Side-chain changes in an antibody Fv against a cupin protein

The target was a bacterial cupin type-2 domain-containing protein.

Target sequence: MSETIQAAGYLARQADTPEVREAWGTLFWMVGEKEMPGAEQTLGVVEIKPGQRNPLHSHPNCEELLFVLSGTCEHLLGDETFQMGPGSVIRIPRGVKHWARCTSDEPLRAVIAFSAPDRRAINHEGEGSA

Starting Fv, numbered sequentially along each chain: VH: QVQLQESGPGLVKPSETLSLTCTVSGFSASTRGVHWVRQAPGKGLEWLGVINPGGEKDYNTPFTSRLTISVDTSKNQFSLKLSSVTAADTAVYYCARRNILYFDHWGQGTLVTVSS VL: EIVLTQSPDFQSVTPKEKVTITCRASQSVHKNLHWYQQKPDQSPKLLIKHASTLESGIPSRFSGSGSGTDFTLTINSLEAEDAATYYCQQADSDIITFGQGTKLEIK

The two are predicted to dock like this:
Amino acid sequence: MSETIQAAGYLARQADTPEVREAWGTLFWMVGEKEMPGAEQTLGVVEIKPGQRNPLHSHPNCEELLFVLSGTCEHLLGDETFQMGPGSVIRIPRGVKHWARCTSDEPLRAVIAFSAPDRRAINHEGEGSA
Amino acid sequence: QVQLQESGPGLVKPSETLSLTCTVSGFSASTRGVHWVRQAPGKGLEWLGVINPGGEKDYNTPFTSRLTISVDTSKNQFSLKLSSVTAADTAVYYCARRNILYFDHWGQGTLVTVSS
Amino acid sequence: EIVLTQSPDFQSVTPKEKVTITCRASQSVHKNLHWYQQKPDQSPKLLIKHASTLESGIPSRFSGSGSGTDFTLTINSLEAEDAATYYCQQADSDIITFGQGTKLEIK
């Protein structure tokens, strides 16, 4: 039996992970209910282009952690912003609106982890726009 | 030292617009939003809404058609406008700062009476 | 919208008494339930955050417990200065709500 069968559902590499491309960056979903049936968490990598941010959103069913691998960002959490660089982590409680804006000349790269395998997202972009 | 202070007219006529300002110090309006909460005489606390540093706003459902919250970051000031007021809008109005989930600093509040 | 229902609405209390106030949420707020004290003509003051964590400077006679939908604020040995109205608050959704309040008066 090949090593692939023994690793299926338990081991993922970013290099082999399909890219989910957005106008602002790229997502790599490595662990979750689709990627690894039976998983109890979600984990991926996000890349955000210089000067760009992901949409304002929240996760109604899970907590998120965002750990910066490289680059810098301004991270909105609720009604406060935080400056983040490599090695820092922010905890995003369930239901709290957030986004991250890349402030470095290089892309922001971060690990994103969620306390549910079937993370949901509510897009709040455009609500109460000024 | 974090401080918030509400100001504005104490008397507003029915059908007109209630206008309040919250001036903040000890933090920047460019990095922290401020919430508005009111309390009718003898009643409980009612959350009205917030504007965050990105300019996004959340309003409590009953107020979505009448409420406008804004910020002037150069003055460290937040503003609240509530249109078409009635006697039911008579209350003490607070601005408050939230630490992600809970309110850790409150202004002293300002009473606004809606009366002809 | 998450509705918070406090009990009782009002209670006359005696100094040194143990006092318990409850807050019930219409759906789970996990531990995102916070308690405030408001004395007459004053702004609310944070007492307890995250259901059970005492805010800095708050006397140890105050405690909180619970998770999910059922929460309790306890004053183990009431002092006269504790006569106030107490509110629970949640921010588990984008709409923030408060309980209707529990007023404590000294007998």
């Amino acid at each position: 039996m090949s090593e692939t069968i023994q690793a299926a559902g338990y081991l993922a590499r970013q290099a082999d992970t399909p890219e989910v491309r957005e106008a602002w960056g790229t997502l790599f979903w490595m662990v979750g209910e689709k990627e690894m049936p039976g998983a109890e968490q979600t984990l991926g990598v996000v890349e955000i282009k210089p000067g760009q941010r992901n949409p304002l959103h929240s996760h109604p069913n899970c907590e998120e952690l965002l750990f910066v691998l490289s680059g810098t960002c301004e991270h909105l959490l609720g009604d406060e912003t935080f400056q983040m660089g490599p090695g820092s982590v922010i905890r995003i409680p369930r239901g709290v609106k957030h986004w991250a804006r890349c402030t470095s000349d290089e892309p922001l790269r971060a690990v994103i982890a969620f306390s549910a395998p079937d993370r949901r997202a509510i897009n709040h972009e455009g609500e109460g726009s000024a | 030292q974090v401080q918030l202070q509400e100001s504005g007219p104490g008397l507003v006529k029915p059908s007109e617009t209630l206008s309040l300002t919250c001036t903040v110090s000890g933090f920047s309006a460019s990095t922290r939003g401020v919430h508005w909460v009111r309390q009718a005489p003898g009643k409980g606390l009612e959350w009205l809404g917030v504007i965050n540093p990105g300019g996004e706003k959340d309003y409590n459902t009953p107020f979505t058609s009448r409420l406008t919250i804004s910020v002037d970051t150069s003055k460290n000031q937040f503003s609240l406008k509530l249109s078409s007021v009635t006697a039911a809008d008579t209350a003490v109005y607070y601005c408050a700062r939230r630490n992600i989930l809970y309110f850790d600093h409150w202004g002293q509040g300002t009473l606004v009476t809606v009366s002809s | 919208e998450i509705v918070l229902t406090q009990s009782p609405d009002f209670q006359s209390v005696t100094p040194k008494e143990k006092v318990t106030i409850t807050c019930r949420a219409s759906q789970s707020v996990h531990k995102n339930l916070h308690w405030y004290q408001q004395k007459p003509d004053q702004s609310p003051k944070l007492l307890i955050k995250h259901a059970s964590t005492l805010e800095s400077g708050i006397p140890s006679r105050f405690s909180g417990s619970g998770s999910g939908t059922d929460f309790t604020l306890t004053i183990n040995s009431l002092e006269a200065e504790d006569a106030a109205t107490y509110y629970c608050q949640q921010a588990d959704s984008d709409i923030i709500t408060f309980g209707q309040g529990t007023k404590l008066e000294i007998k």

All structures and binding effects described here were predicted by computation, and none was measured in an experiment.

Step 1 changed heavy Gly33 to Ser and heavy Pro53 to His. Against the parent, meaning the best design so far, predicted binding was judged far worse. Heavy Gly33 had made a backbone-to-backbone hydrogen bond with target Asp79, while heavy Pro53 had rested against target Leu76, Asp79 and Thr81. The variant could not be placed reliably on the target. Both changes added bulk near the same aspartate, so crowding at either position was a plausible cause.

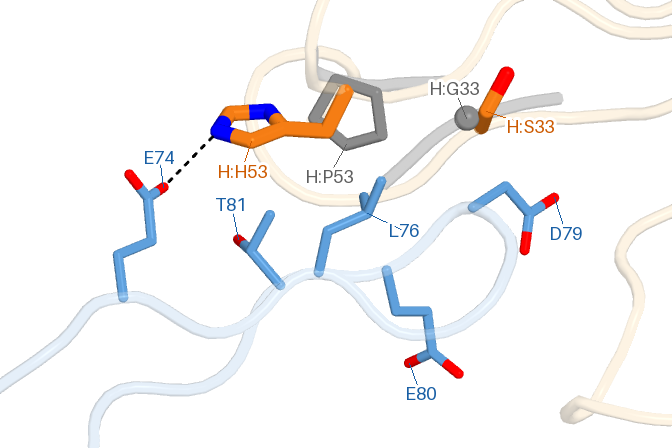
Heavy Gly33 to Ser and Pro53 to His, with old side chains in gray, new ones in orange, and target Glu74, Leu76, Asp79, Glu80 and Thr81 in blue. Each close-up shows one of several predicted models, with close polar atoms joined by dashes; the text goes by what most predictions agree on, which may be fewer bonds.

When step 2 changed heavy Thr31 to Glu and heavy Glu56 to Asp, predicted affinity fell steeply. The backbone of heavy Thr31 had bonded to that of target Thr81. Heavy Glu56 had formed a salt bridge with target Arg53, a hydrogen bond with target Trp99 and a packing contact with target Leu56. No dependable complex emerged. Aspartate, one methylene shorter, may have fallen short of those partners, or the new glutamate may have been repelled by the target's nearby acids.

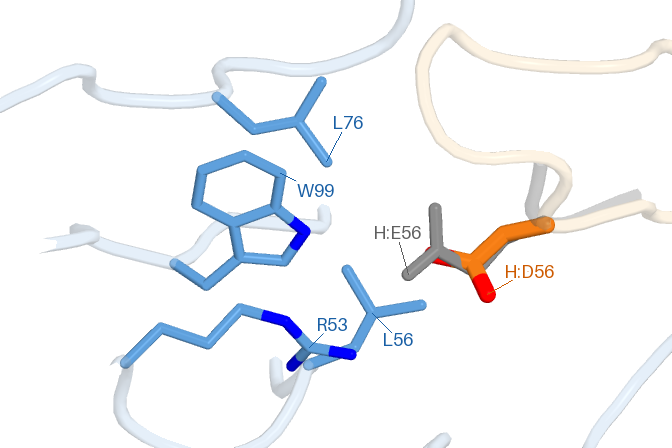
Heavy Glu56 to Asp beside target Arg53, Leu56, Leu76 and Trp99.

With heavy Lys57 to Thr and light Ile96 to Thr in step 3, interaction was predicted to be strongly disfavoured. The lysine had only grazed target Glu127, Gly128 and Ala130, and the isoleucine had made no lasting contact. The variant's position was uncertain, and these sparse contacts did not explain the loss.

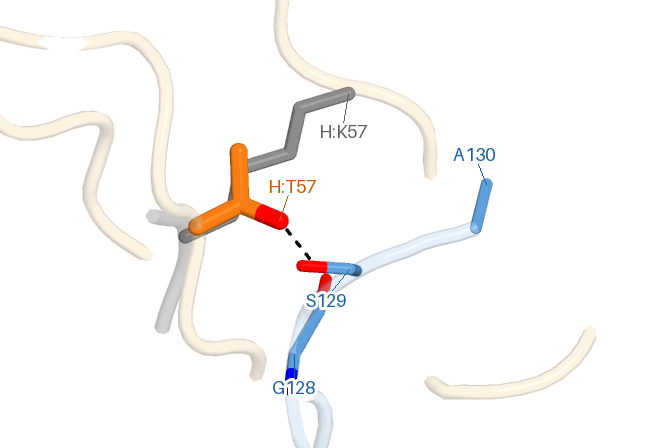
Heavy Lys57 to Thr near target Gly128, Ser129 and Ala130.

Step 4 compared heavy Arg32 to Asn with the parent, and modelled binding was far worse. The arginine had lain against target Glu80 and formed a salt bridge with it. No reliable arrangement was found for the variant, but this single change suggested that a short, neutral amide could not replace the reach and charge of arginine.

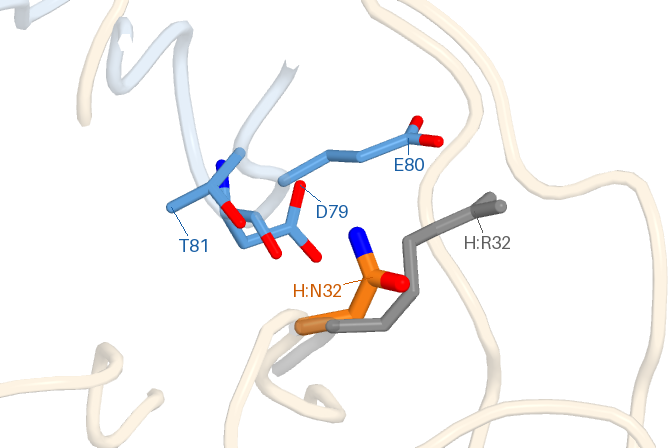
Heavy Arg32 to Asn, overlaid on the parent complex, with target Asp79, Glu80 and Thr81.

When step 5 introduced heavy Gly33 to Pro and heavy Glu56 to Val, computed affinity dropped sharply. The variant had no convincing placement. Proline lacks an amide hydrogen and restricts the main chain, which may have disturbed the backbone bond to target Asp79. Valine could supply neither the salt bridge to target Arg53 nor the hydrogen bond to target Trp99. Either change could have been responsible.

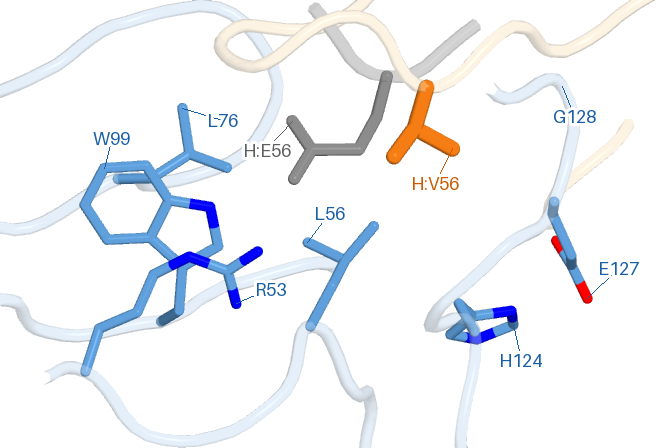
Heavy Glu56 to Val, overlaid on the parent complex, with target Arg53, Leu56 and Trp99 among its neighbours.

With heavy Leu101 to Met and light His30 to Tyr in step 6, interaction was predicted to be favoured. Methionine packed against target Pro93 as leucine had. Tyrosine kept histidine's packing against target Arg94, though not its hydrogen bond. A flexible nonpolar chain or a broader aromatic face may have fitted more closely, but their effects could not be separated. Both changes passed into the new parent.

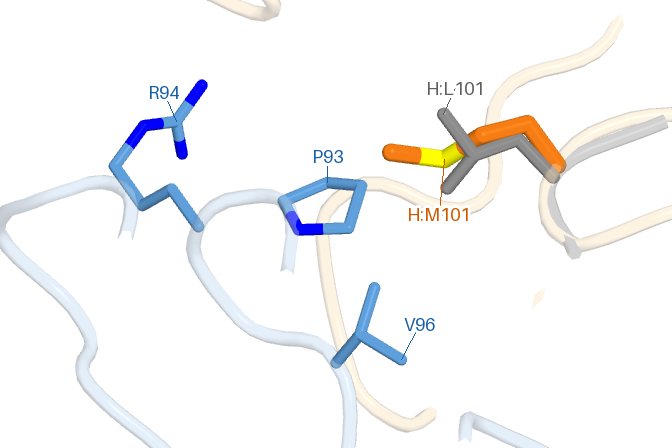
Heavy Leu101 to Met beside target Pro93, Arg94 and Val96.

Step 7 changed heavy Asn99 to His, and predicted binding was judged better than the parent's. Asparagine had made no persistent contact, whereas histidine lay against target Glu80 and hydrogen-bonded to it. The backbone of heavy Ile100 also gained a bond to that glutamate. The compact polar ring apparently reached a partner that the amide had missed, and the change was kept.

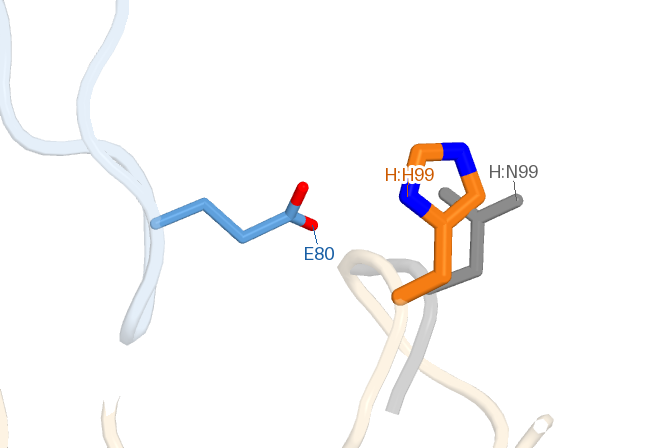
Heavy Asn99 to His beside target Glu80.

When step 8 introduced heavy Asp58 to Asn and light Asp94 to Glu, expected affinity fell. Heavy Asp58 had formed a salt bridge with target Lys97, which asparagine scarcely touched. The longer light Glu94 packed against target Lys97 and His124 and hydrogen-bonded to the histidine, but like the aspartate it left a negative charge near target Glu127. The lost salt bridge may have outweighed the added contacts. Neither change was kept.

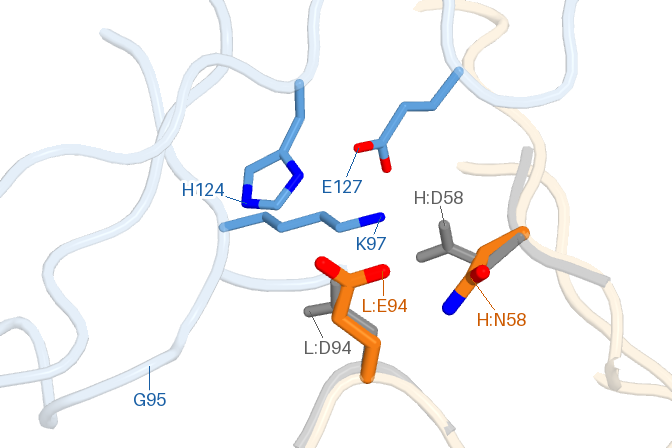
Heavy Asp58 to Asn and light Asp94 to Glu with target Gly95, Lys97, His124 and Glu127.

With heavy Lys57 to Thr and heavy Met101 to Asp in step 9, the modelled interaction was strongly disfavoured. In the parent, the lysine had brushed target Glu127 and Gly128, and the methionine had settled against target Val96. The variant gave no trustworthy complex. A carboxylate would be costly to strip of water against that nonpolar surface, although the lysine change, shared with step 3, could also have been at fault.

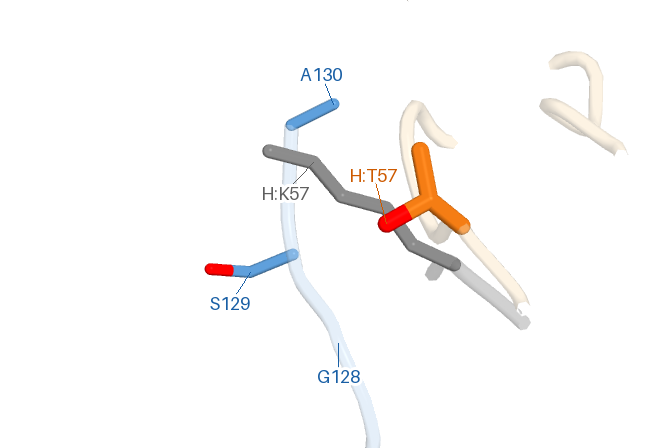
Heavy Lys57 to Thr with target Gly128, Ser129 and Ala130.

Step 10 compared heavy Pro53 to Arg with the parent, and computed binding was far worse. Arginine formed a salt bridge with target Glu74 and still touched target Thr81, but gave up proline's packing against target Leu76 and Asp79. Heavy Thr31 also lost its backbone hydrogen bonds to target Thr81. The large side chain seemed to have displaced the paired backbones, a cost that new packing elsewhere, against target Pro93 and Arg94, did not repay.

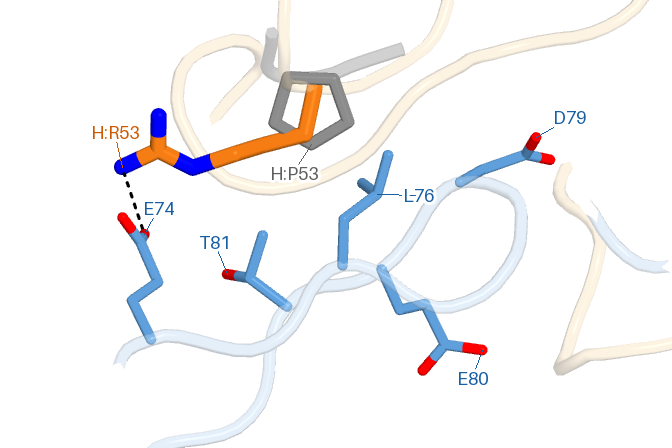
Heavy Pro53 to Arg among target Glu74, Leu76, Asp79, Glu80 and Thr81.

When step 11 changed heavy Tyr59 to Asp and heavy His99 to Trp, predicted affinity fell greatly. Tryptophan leaned on target Phe82, but histidine's contacts with target Glu80 disappeared. So did backbone bonds from heavy Ile100 to that glutamate and from heavy Thr31 to target Thr81, despite added packing at target Pro93 and Gly128. Trading hydrogen bonds for bulk probably hurt. Neither residue at heavy position 59 made steady contact, though an indirect effect remained possible.

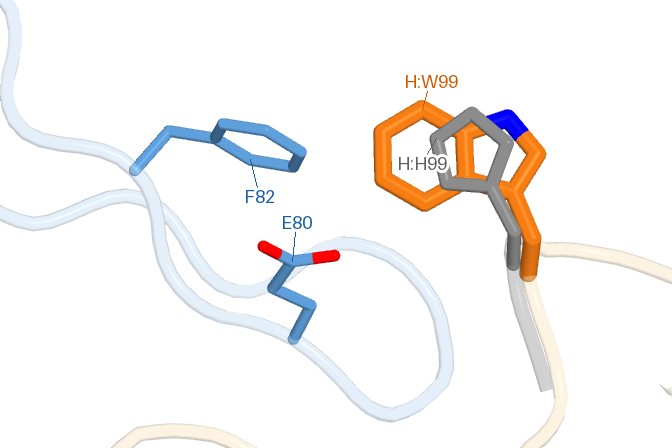
Heavy His99 to Trp with target Glu80 and Phe82.

With heavy Lys57 to Leu and heavy Ile100 to His in step 12, interaction was expected to be strongly disfavoured. The isoleucine had nestled against target Leu77 and Phe82, while the lysine had only skimmed the target. The variant's placement was unresolved. Polar histidine may have suited that hydrophobic patch poorly, but replacement of heavy Lys57 had again accompanied a large loss.

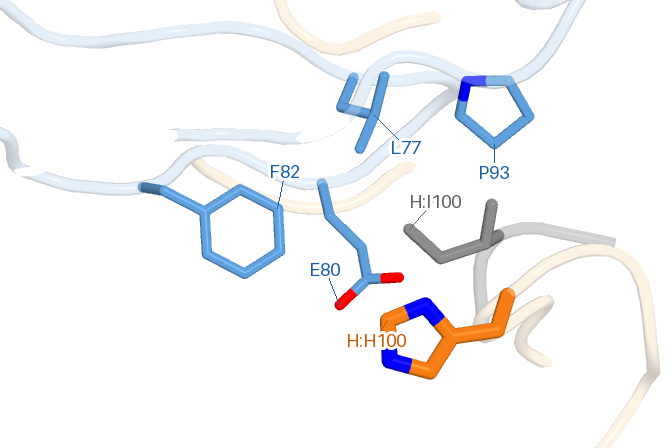
Heavy Ile100 to His, overlaid on the parent complex, with target Leu77, Glu80, Phe82 and Pro93.

Step 13 changed heavy Gly33 to Asp, and modelled binding was judged far worse than the parent's. Glycine had bonded to the backbone of target Asp79, and no reliable complex was obtained without it. Aspartate presumably brought both crowding and charge repulsion. Together with steps 1 and 5, this isolated change suggested that the position was best left without a side chain.

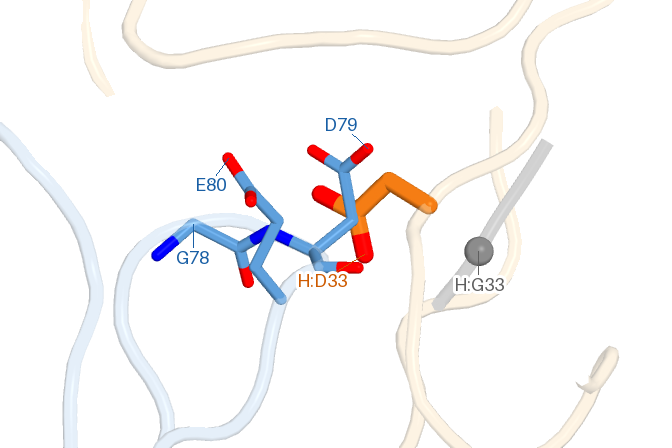
Heavy Gly33 to Asp, overlaid on the parent complex, with target Gly78, Asp79 and Glu80.

When step 14 introduced heavy Pro53 to Ala and light Asp94 to Thr, predicted affinity rose. Alanine, which has the amide hydrogen that proline lacks, exchanged the ring's contacts for a backbone-to-backbone bond with target Asp79 and packing against target Glu80. Threonine removed a negative charge near target Glu127, and both touched and hydrogen-bonded to target Lys97. Together these gains apparently outweighed the loss of a backbone bond each at heavy Thr31 and Ile100. Both changes were carried forward.

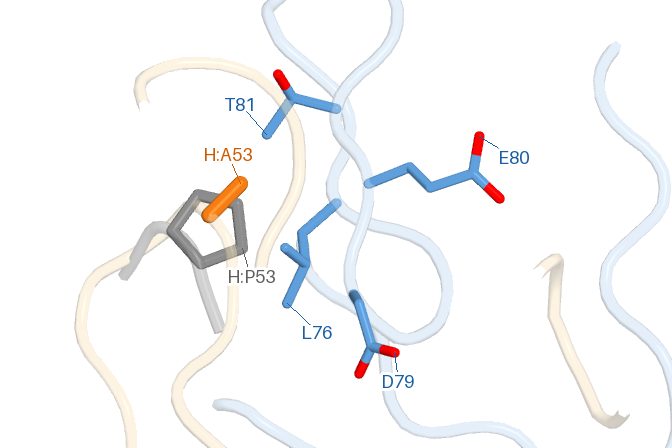
Heavy Pro53 to Ala beside target Leu76, Asp79, Glu80 and Thr81.

With heavy Glu56 to Ile and light Thr94 to Asn in step 15, the computed interaction was strongly disfavoured. Isoleucine still met target Leu56 but lost the polar links to target Arg53 and Trp99. Asparagine likewise stayed against target Lys97 without threonine's hydrogen bond. Although heavy Ile100 regained its backbone bond to target Glu80, packing alone seemed insufficient at one or both changed sites.

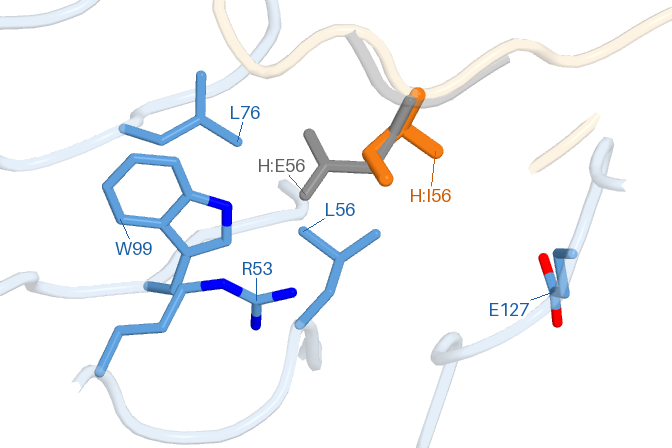
Heavy Glu56 to Ile with target Arg53, Leu56, Leu76, Trp99 and Glu127.

Step 16 changed heavy Thr31 to Ser and heavy Glu56 to Tyr, and predicted binding was judged worse than the parent's. Serine preserved the backbone pairing with target Thr81. Tyrosine spread across target Leu56, Lys97 and His124 but gave up the bonds to target Arg53 and Trp99. Elsewhere, heavy Ile100 gained packing while heavy Asn52 and Ala53 lost some. The missing glutamate was the likelier cause, though it was never replaced alone.

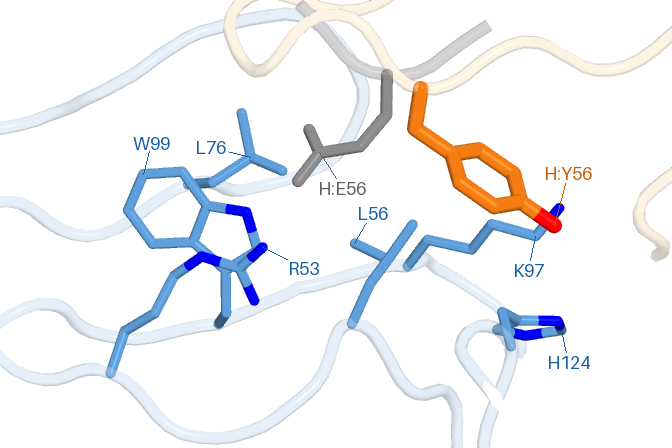
Heavy Glu56 to Tyr with target Arg53, Leu56, Leu76, Lys97, Trp99 and His124.

The best design was therefore that of step 14, which had a confidently modelled interface and was predicted to bind far better than the start. It carried heavy Pro53 to Ala, Asn99 to His and Leu101 to Met, with light His30 to Tyr and Asp94 to Thr.

Final Fv: VH: QVQLQESGPGLVKPSETLSLTCTVSGFSASTRGVHWVRQAPGKGLEWLGVINAGGEKDYNTPFTSRLTISVDTSKNQFSLKLSSVTAADTAVYYCARRHIMYFDHWGQGTLVTVSS VL: EIVLTQSPDFQSVTPKEKVTITCRASQSVYKNLHWYQQKPDQSPKLLIKHASTLESGIPSRFSGSGSGTDFTLTINSLEAEDAATYYCQQADSTIITFGQGTKLEIK

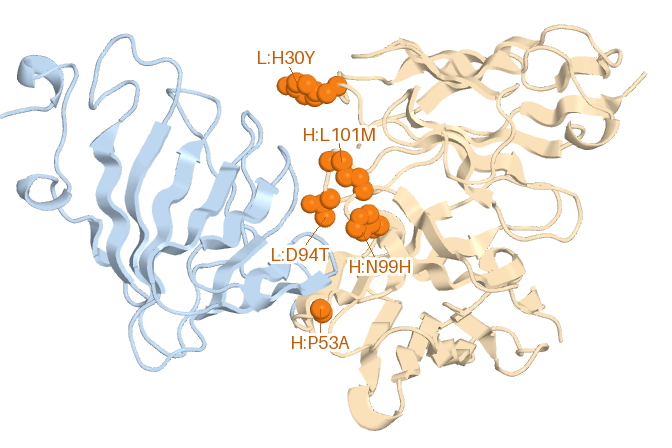
The whole final complex, with the target in pale blue, the binder in pale orange and side chains that differ from the start as orange spheres.

The predictions favoured a binder built around target Asp79, Glu80 and Thr81. Heavy Thr31, Gly33 and Ala53 paired with that backbone, and small residues were preferred at the latter two positions. Heavy His35, Asn52 and Arg98 surrounded the aspartate, while heavy Arg32 and His99 held the glutamate, giving each acid a positive charge and a hydrogen-bonding partner. The target's basic residues were met by acids: heavy Glu56 at target Arg53, heavy Asp58 at target Lys97 and light Asp92 at target Arg94.

On the less direct evidence of paired changes, the predictions also favoured nonpolar side chains at heavy positions 100 and 101 against target Leu77 and Val96, tyrosine at light position 30 and a small neutral hydroxyl at light position 94. Heavy Lys57 seemed worth keeping, for reasons its contacts did not reveal. The changes to avoid were those that crowded the paired backbones, shortened or neutralised a salt-bridge partner, put polar groups on the hydrophobic patch, or traded the polar contacts of heavy Glu56 and His99 for packing alone.